Scientist: The binder covers a patch of strands and loops on a lactococcin 972 family bacteriocin from Actinomycetes, where lysines lie among aromatic and aliphatic side chains.

The target sequence is: MVVAVGLLAGAQVGAAGAWESAGMRTQYPSAGGTWEYGYYNLYLRSYYTVNKCHGSTVSKKIHGAYEKVARSIDTRGGKKSIAEIWTLNSPGLDGQYHYRVC

The starting design, a 65-residue minibinder, is: EEMSVIEKIDIAFEEVFEELDLEPEEKAQLVFEFFLAEKGGAKIKNKKYRKIYNRIKKVIKKLFQ

Computed backbone of the complex, before any changes:
Amino acid sequence: MVVAVGLLAGAQVGAAGAWESAGMRTQYPSAGGTWEYGYYNLYLRSYYTVNKCHGSTVSKKIHGAYEKVARSIDTRGGKKSIAEIWTLNSPGLDGQYHYRVC
Amino acid sequence: EEMSVIEKIDIAFEEVFEELDLEPEEKAQLVFEFFLAEKGGAKIKNKKYRKIYNRIKKVIKKLFQ
């Protein structure tokens, strides 16, 4: 049973519907550096490290009826920019994650 | 689409947490204590956490009215 693979306990949580998928992901943007983002340990997170002025942003929406945005300050090269929003998971939760260079 | 029970609870936690300077570990502990108390009727012994728990319940009550 695919759902019985509750083994996805760390991965599947973003199961059916609009639940936010759990877990951090790592990407290496063409602008350089390392971008880490995702829903982990009750936070929507966007972290970016690159050797130039940069930042990160995360937004939270619930059914489009609720919205919160966390935007990091502009961050000097070599330091990790941090944007985080605390949230329980839920069927209507939609997290969005961004990075930027300045 | 209307917010579910869990989504209203989430908003209540968020509102109270915005007013307090809690560490992430404290927030996690409060979430655990909250559901343990609601599900099993357990008493929250930590006085600080009990006050916060009661505050969260008040916000939840307003959201359901």
């Amino acid at each position: 049973m695919v759902v019985a693979v509750g083994l996805l306990a760390g991965a599947q949580v973003g199961a059916a519907g609009a639940w936010e998928s759990a877990g951090m992901r790592t990407q290496y943007p063409s602008a350089g550096g390392t971008w880490e983002y995702g829903y982990y340990n009750l936070y929507l997170r966007s972290y970016y490290t690159v050797n130039k002025c940069h930042g990160s942003t995360v937004s939270k929406k619930i059914h489009g009826a609720y919205e919160k945005v966390a935007r990091s300050i502009d961050t000097r090269g070599g330091k990790k920019s941090i944007a985080e929003i605390w949230t329980l998971n839920s069927p209507g939760l939609d997290g969005q994650y961004h990075y930027r260079v300045c | 689409e209307e917010m579910s029970v869990i989504e209203k609870i989430d908003i209540a936690f968020e509102e109270v947490f915005e007013e307090l300077d809690l560490e992430p570990e404290e927030k996690a502990q409060l979430v655990f204590e909250f559901f343990l108390a609601e599900k099993g009727g357990a008493k929250i012994k930590n006085k600080k956490y009990r006050k916060i728990y009661n505050r969260i319940k008040k916000v939840i009550k307003k959201l359901f009215q």

How do they meet?

Colleague: The binder's first helix runs past target Lys60, Ile62, Tyr66, Lys68 and the stretch from Trp86 to Gly92. Its second helix rests against target Tyr43, Trp86 and Leu88. Every structure here, and every gain, loss or unchanged result, is computed rather than measured.

Scientist: What happens with D10Q and I11L, in the first helix?

Colleague: That variant is predicted to bind far more weakly than the start. Binder Asp10 originally forms a salt bridge with target Lys60 and hydrogen bonds to Thr87 and the Leu88 backbone, while binder Ile11 lies against target Ile62 and Tyr66. The variant cannot be placed reliably, and neither edit can be blamed alone.

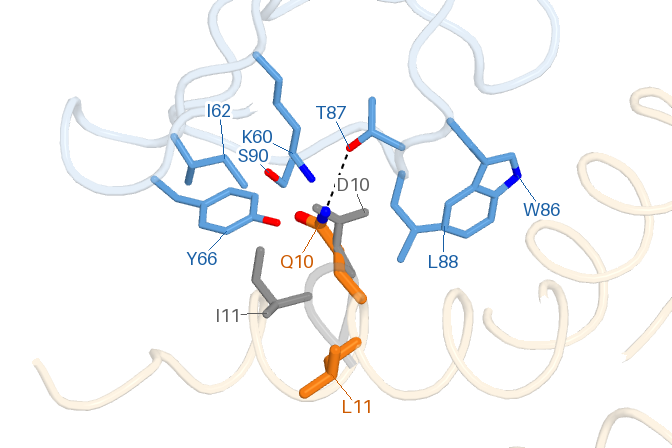
D10Q and I11L near target Lys60, Ile62, Tyr66 and Thr87, with old side chains gray, new ones orange and target residues blue. In every panel, a dashed line is a polar contact in that particular model; the discussion ignores those that don't recur across predictions.

Scientist: And E2Y with E14I?

Colleague: The pair is also predicted to bind far more weakly, with no dependable arrangement on the target. Binder Glu2, in a loop, only grazes target His63, but Glu14 in the first helix pairs with target Lys60 and Lys68 and hydrogen bonds to Tyr66. Isoleucine cannot make those polar links, which may contribute.

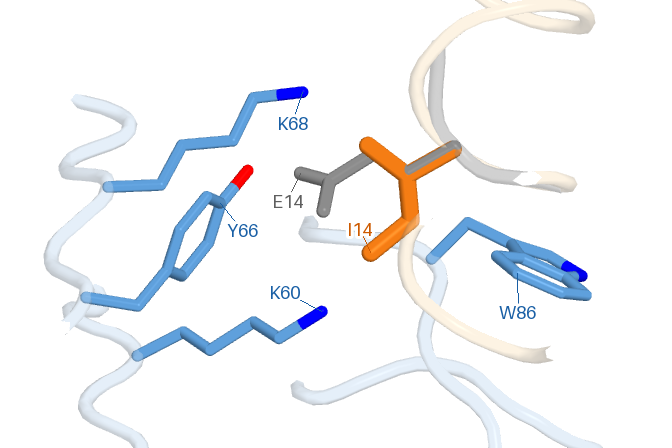
E14I overlaid on the earlier pose, beside target Lys60, Tyr66 and Lys68.

Scientist: What about I6L?

Colleague: It is predicted to bind more weakly. Binder Ile6, in the first helix, brushes the target loop from Leu88 to Pro91. Leucine settles against target Ser90, and binder Glu7 gains packing against target His63, so the contacts do not explain the loss.

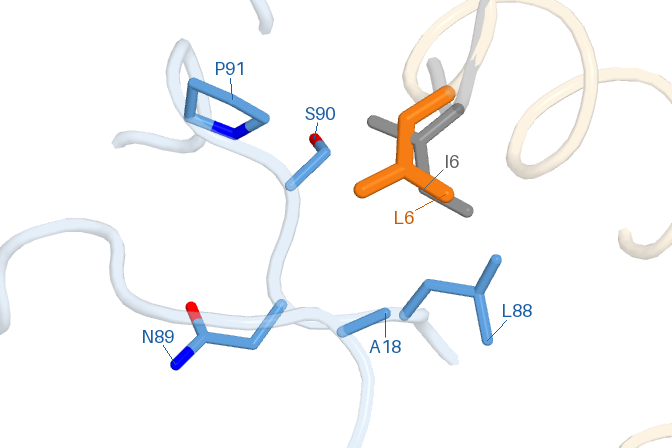
I6L beside target Leu88, Asn89, Ser90 and Pro91.

Scientist: How does K8M fare?

Colleague: This variant is predicted to bind more weakly, so the start remains the running best. Neither side chain at this first-helix position keeps in contact with the target. Binder Glu7 loses its hydrogen bond to target Ser90, so the effect may be indirect.

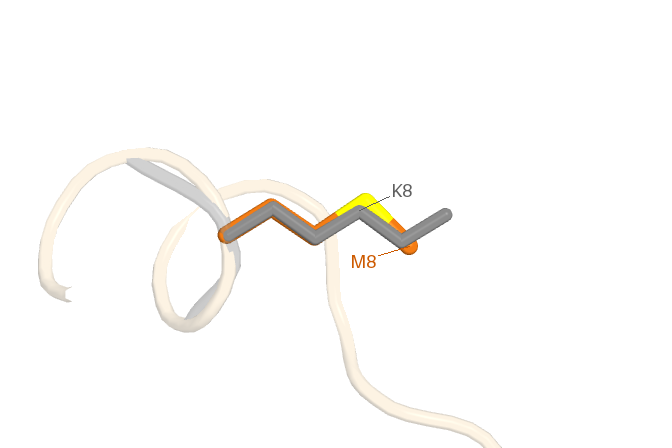
K8M with the old binder overlaid on the new pose and no target residue near enough to draw.

Scientist: What does E14S do?

Colleague: It is predicted to bind more tightly and becomes the running best. Serine gives up glutamate's salt bridges and its hydrogen bond to target Tyr66, but still touches that ring and hydrogen bonds to target Lys60. Binder Asp10 now meets target Ile62, and binder Glu15 meets target Tyr66, though some contacts elsewhere lapse. A small polar residue may let the helix sit more snugly.

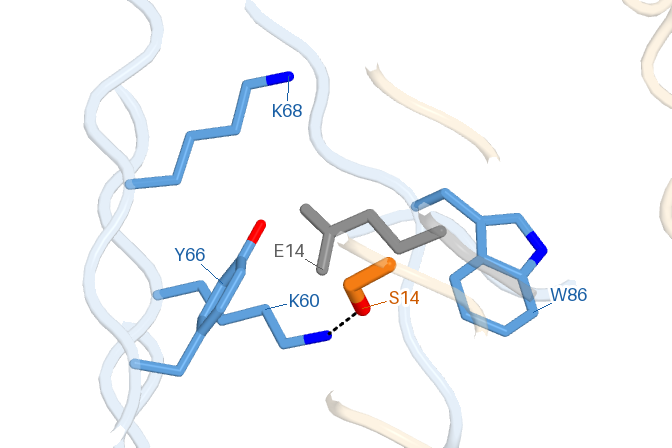
E14S among target Lys60, Tyr66, Lys68 and Trp86.

Scientist: Building on that, what about D10K with S14A?

Colleague: The variant is predicted to bind far more weakly, and its placement is uncertain. Lysine would put a positive charge near target Lys60, while alanine lacks the hydroxyl that bonds to that same residue. Either could hurt.

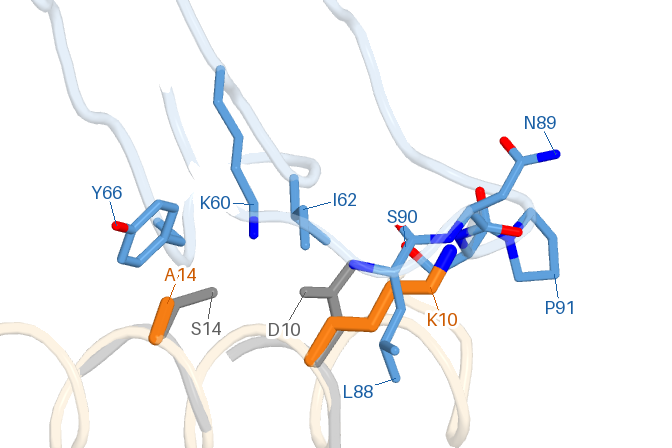
D10K and S14A overlaid on the earlier pose, near target Lys60, Tyr66 and Leu88.

Scientist: And D10V with E18A?

Colleague: This combination is predicted to bind far more weakly too, again without a trustworthy position. Valine cannot reproduce binder Asp10's hydrogen bonds to target Thr87, Leu88 and Ser90. Farther along the helix, alanine removes binder Glu18's hydrogen bond to target Tyr66 and salt bridge with Lys68. Their separate costs are unknown.

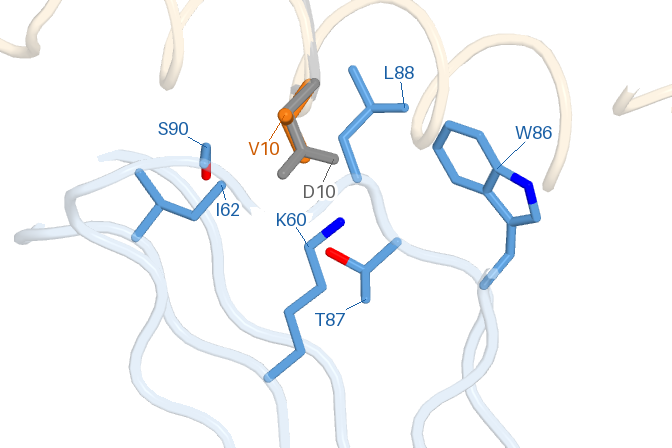
D10V overlaid on the earlier pose, near target Lys60, Thr87, Leu88 and Ser90.

Scientist: What comes of E7M and E15D?

Colleague: The result is predicted to bind far more weakly. Binder Glu7 hydrogen bonds to target His63 and the Gly92 backbone, whereas methionine only nestles among them. Binder Asp15 scarcely reaches target Tyr66, which Glu15 lies against. Both losses on the first helix could matter.

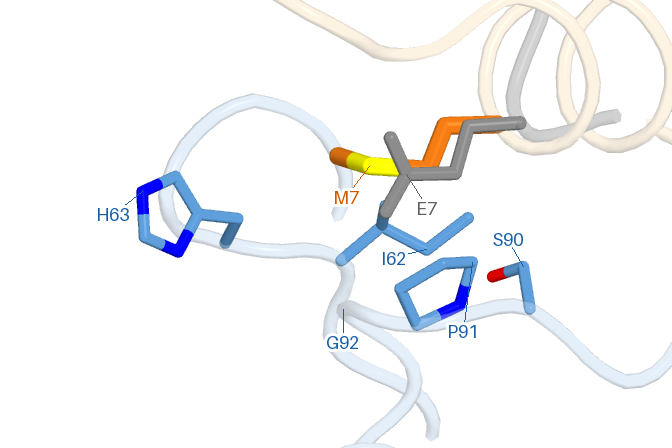
E7M near target Ile62, His63 and Gly92, with the old binder overlaid on the new pose.

Scientist: How about E7D with D10N?

Colleague: That variant is predicted to bind more tightly, and both edits join Ser14 in the running best. Binder Asp7 keeps the bonds to target His63 and Gly92 and adds one to Ser90. Binder Asn10 loses the salt bridge with target Lys60 but retains the bonds to Thr87, Ser90 and the Leu88 backbone, suggesting that charge is dispensable here. Binder Ile6 also gains contact with target Trp19, and binder Phe13 and Val31 with target Leu88. The credit belongs to the pair.

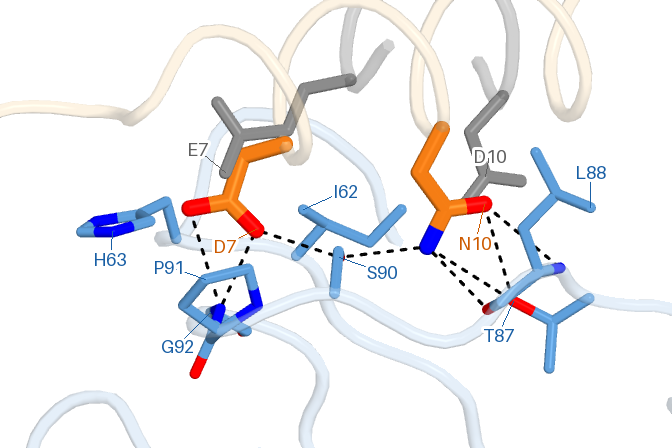
E7D and D10N beside target His63, Thr87, Leu88, Ser90 and Gly92.

Scientist: In the second helix, what does K27R do?

Colleague: It is predicted to bind about as tightly as the running best and is not kept. Lysine and arginine both lean on target Trp86, so either long, positive side chain seems to serve.

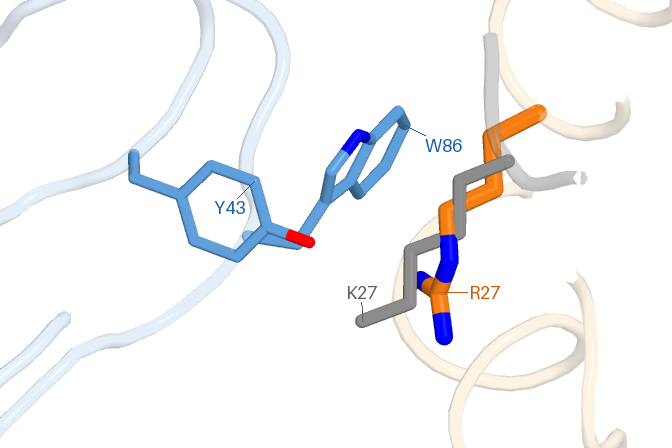
K27R beside target Tyr43 and Trp86.

Scientist: And F13K, back in the first helix?

Colleague: With that edit, the design is predicted to bind far more weakly, and no convincing complex emerges. Binder Phe13 covers target Trp86 and Leu88. A flexible, charged lysine is probably a poor substitute for a ring on that hydrophobic surface.

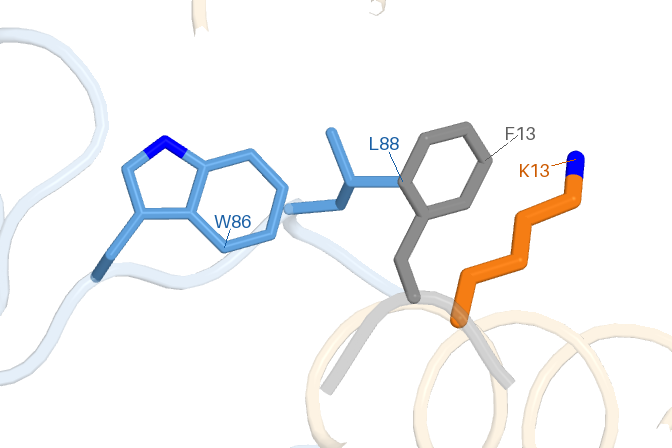
F13K overlaid on the earlier pose, beside target Trp86 and Leu88.

Scientist: What about S14E with E33D?

Colleague: The pair is predicted to bind far more weakly. Binder Glu14 regains its salt bridges with target Lys60 and Lys68, but target Tyr66 loses its packing with binder Glu15 and its hydrogen bond to binder Glu18. Binder position 33, in the second helix, makes no lasting contact either way. Given the earlier E14S result, glutamate is the likelier cause.

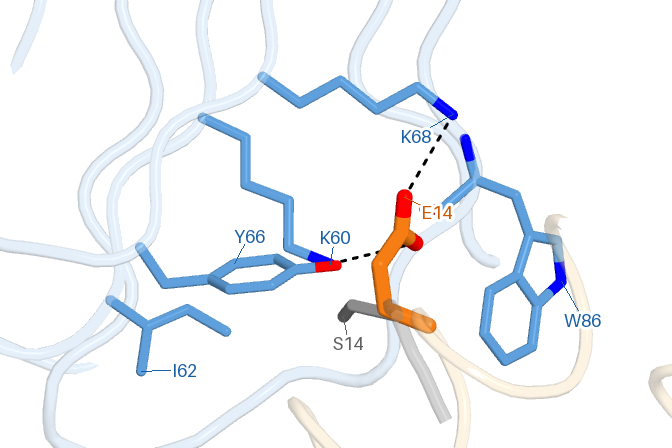
S14E among target Lys60, Tyr66 and Lys68.

Scientist: How does S14Q compare?

Colleague: It is predicted to bind more weakly. Glutamine keeps serine's contacts with target Lys60 and Tyr66 and adds a hydrogen bond to the Trp86 backbone, yet binder Glu15 comes away from target Tyr66. The extra length may cost more than new bonds return.

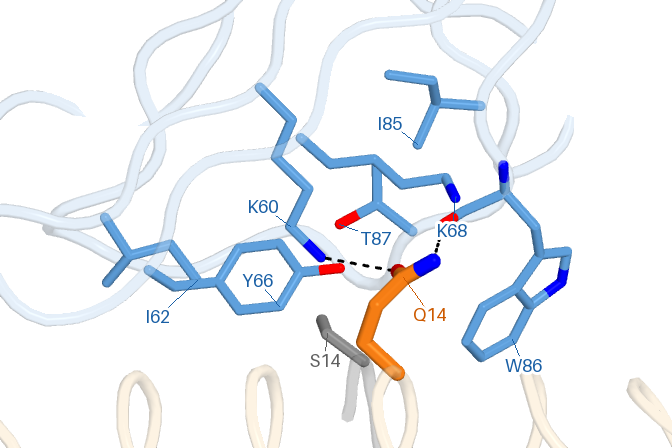
S14Q near target Lys60, Tyr66 and Trp86.

Scientist: And I11M together with S14I?

Colleague: This variant is predicted to bind far more weakly. Binder Met11 touches target Ile62 and Tyr66 as isoleucine does. Binder Ile14 trades serine's contacts for one with target Trp86, and binder Asp7, Asn10 and Glu15 each lose some packing. The helix may sit less well, though either edit could be responsible.

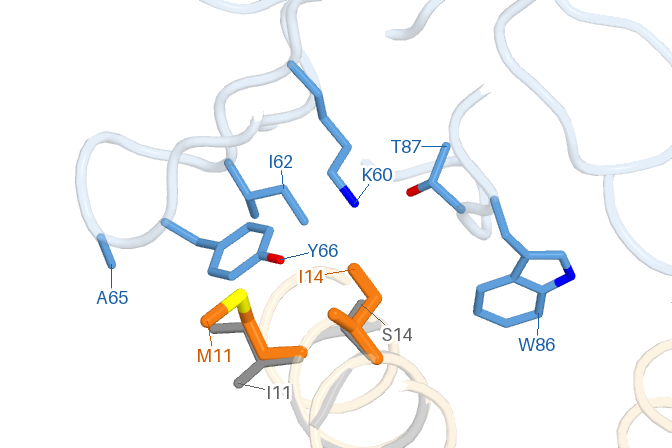
I11M and S14I near target Ile62, Tyr66 and Trp86, with the old binder overlaid on the new pose.

Scientist: What does D7S change?

Colleague: Predicted binding is about the same, and Asp7 stays. Serine keeps the hydrogen bond to target His63 and finds the Pro91 backbone in place of Ser90 and Gly92, while binder Met3 gains contact with target Ala65. This site seems to accept different short polar residues.

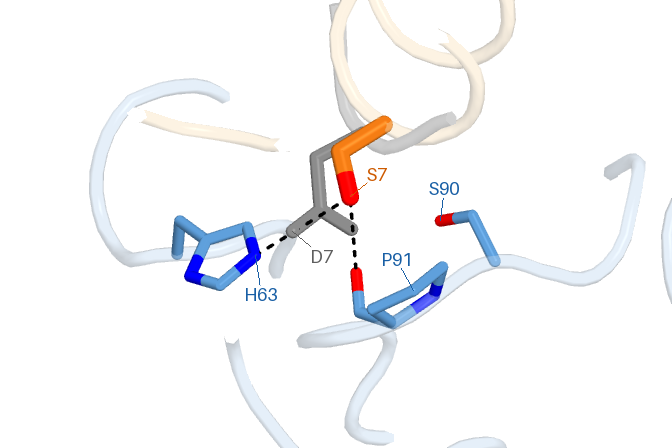
D7S near target His63, Ser90 and Pro91, with the old binder overlaid on the new pose.

Scientist: And F13D?

Colleague: It is predicted to bind far more weakly, with no reliable placement. Aspartate removes the ring that covers target Trp86 and Leu88. Both charges fare badly here, which points to a need for hydrophobic contact.

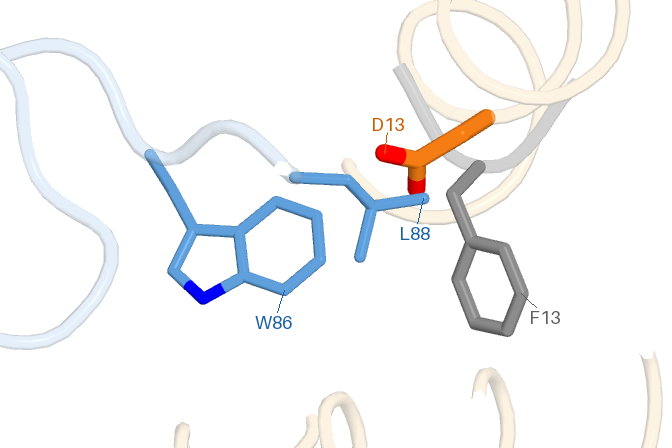
F13D beside target Trp86 and Leu88.

Scientist: What happens with S14W and E15F?

Colleague: The variant is predicted to bind more weakly. Both rings lie against target Tyr66, as the old side chains do, but the hydrogen bonds from binder Ser14 to target Lys60 and from binder Glu18 to target Tyr66 disappear. Aromatic bulk apparently does not compensate.

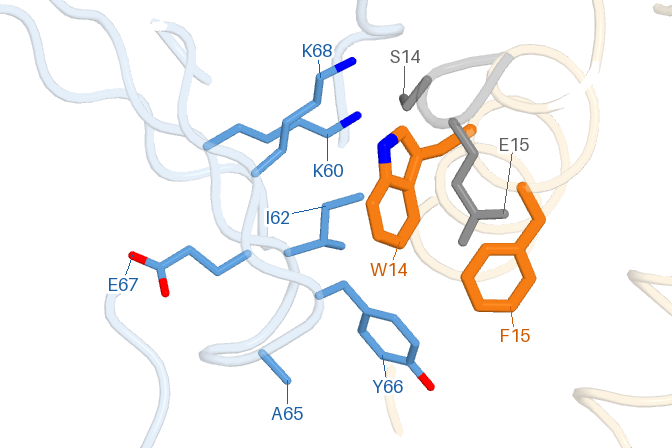
S14W and E15F near target Lys60, Tyr66 and Lys68.

Scientist: How does E18D fare?

Colleague: It is predicted to bind more tightly and becomes the running best. Aspartate keeps the hydrogen bond to target Tyr66 and the packing against Lys68, and restores a salt bridge with Lys68 that glutamate makes in earlier designs. The shorter side chain may position its charge better in this setting.

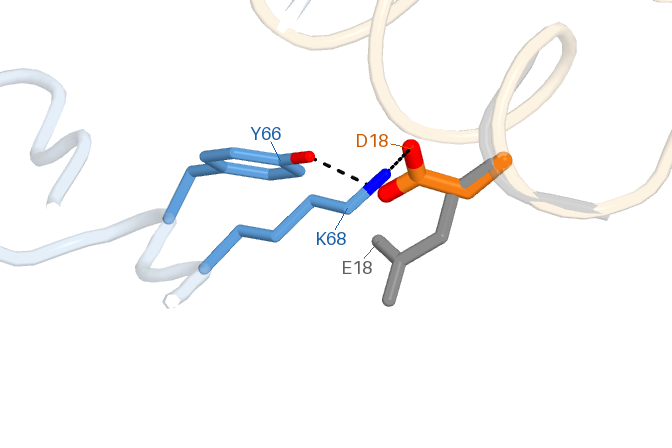
E18D beside target Tyr66 and Lys68.

Scientist: Which design is best overall?

Colleague: The one carrying E7D, D10N, E14S and E18D. It is predicted to bind far more tightly than the start, with a confidently modelled interface.

Its sequence is: EEMSVIDKINIAFSEVFDELDLEPEEKAQLVFEFFLAEKGGAKIKNKKYRKIYNRIKKVIKKLFQ

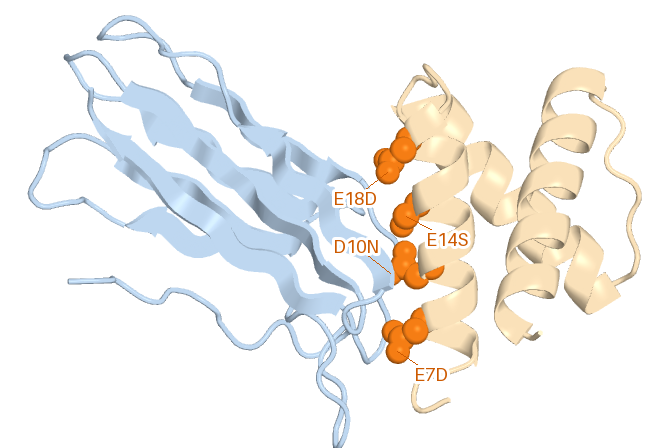
The final complex, with the target pale blue, the binder pale orange and side chains that differ from the start as orange spheres.

Scientist: So what does this target want from a binder?

Colleague: The predictions favor short polar side chains along the first helix, beside a hydrophobic patch. Binder position 7 suits aspartate or serine near target His63, and position 10 suits asparagine or aspartate bonding to the target loop from Thr87 to Ser90. Position 14 does best with serine by target Lys60, and position 18 with aspartate by target Tyr66 and Lys68.

They also favor keeping binder Phe13 over target Trp86 and Leu88, and isoleucine over leucine at position 6. Binder Ile11, Glu15, Phe17, Pro24 and Val31 supply further packing, though no variant isolates their roles, and position 27 takes lysine or arginine. The things to avoid are charge at position 13, larger side chains at 14 even when they add bonds, and probably the loss of short hydrogen-bonding groups at 7 and 10, where the evidence comes from paired edits.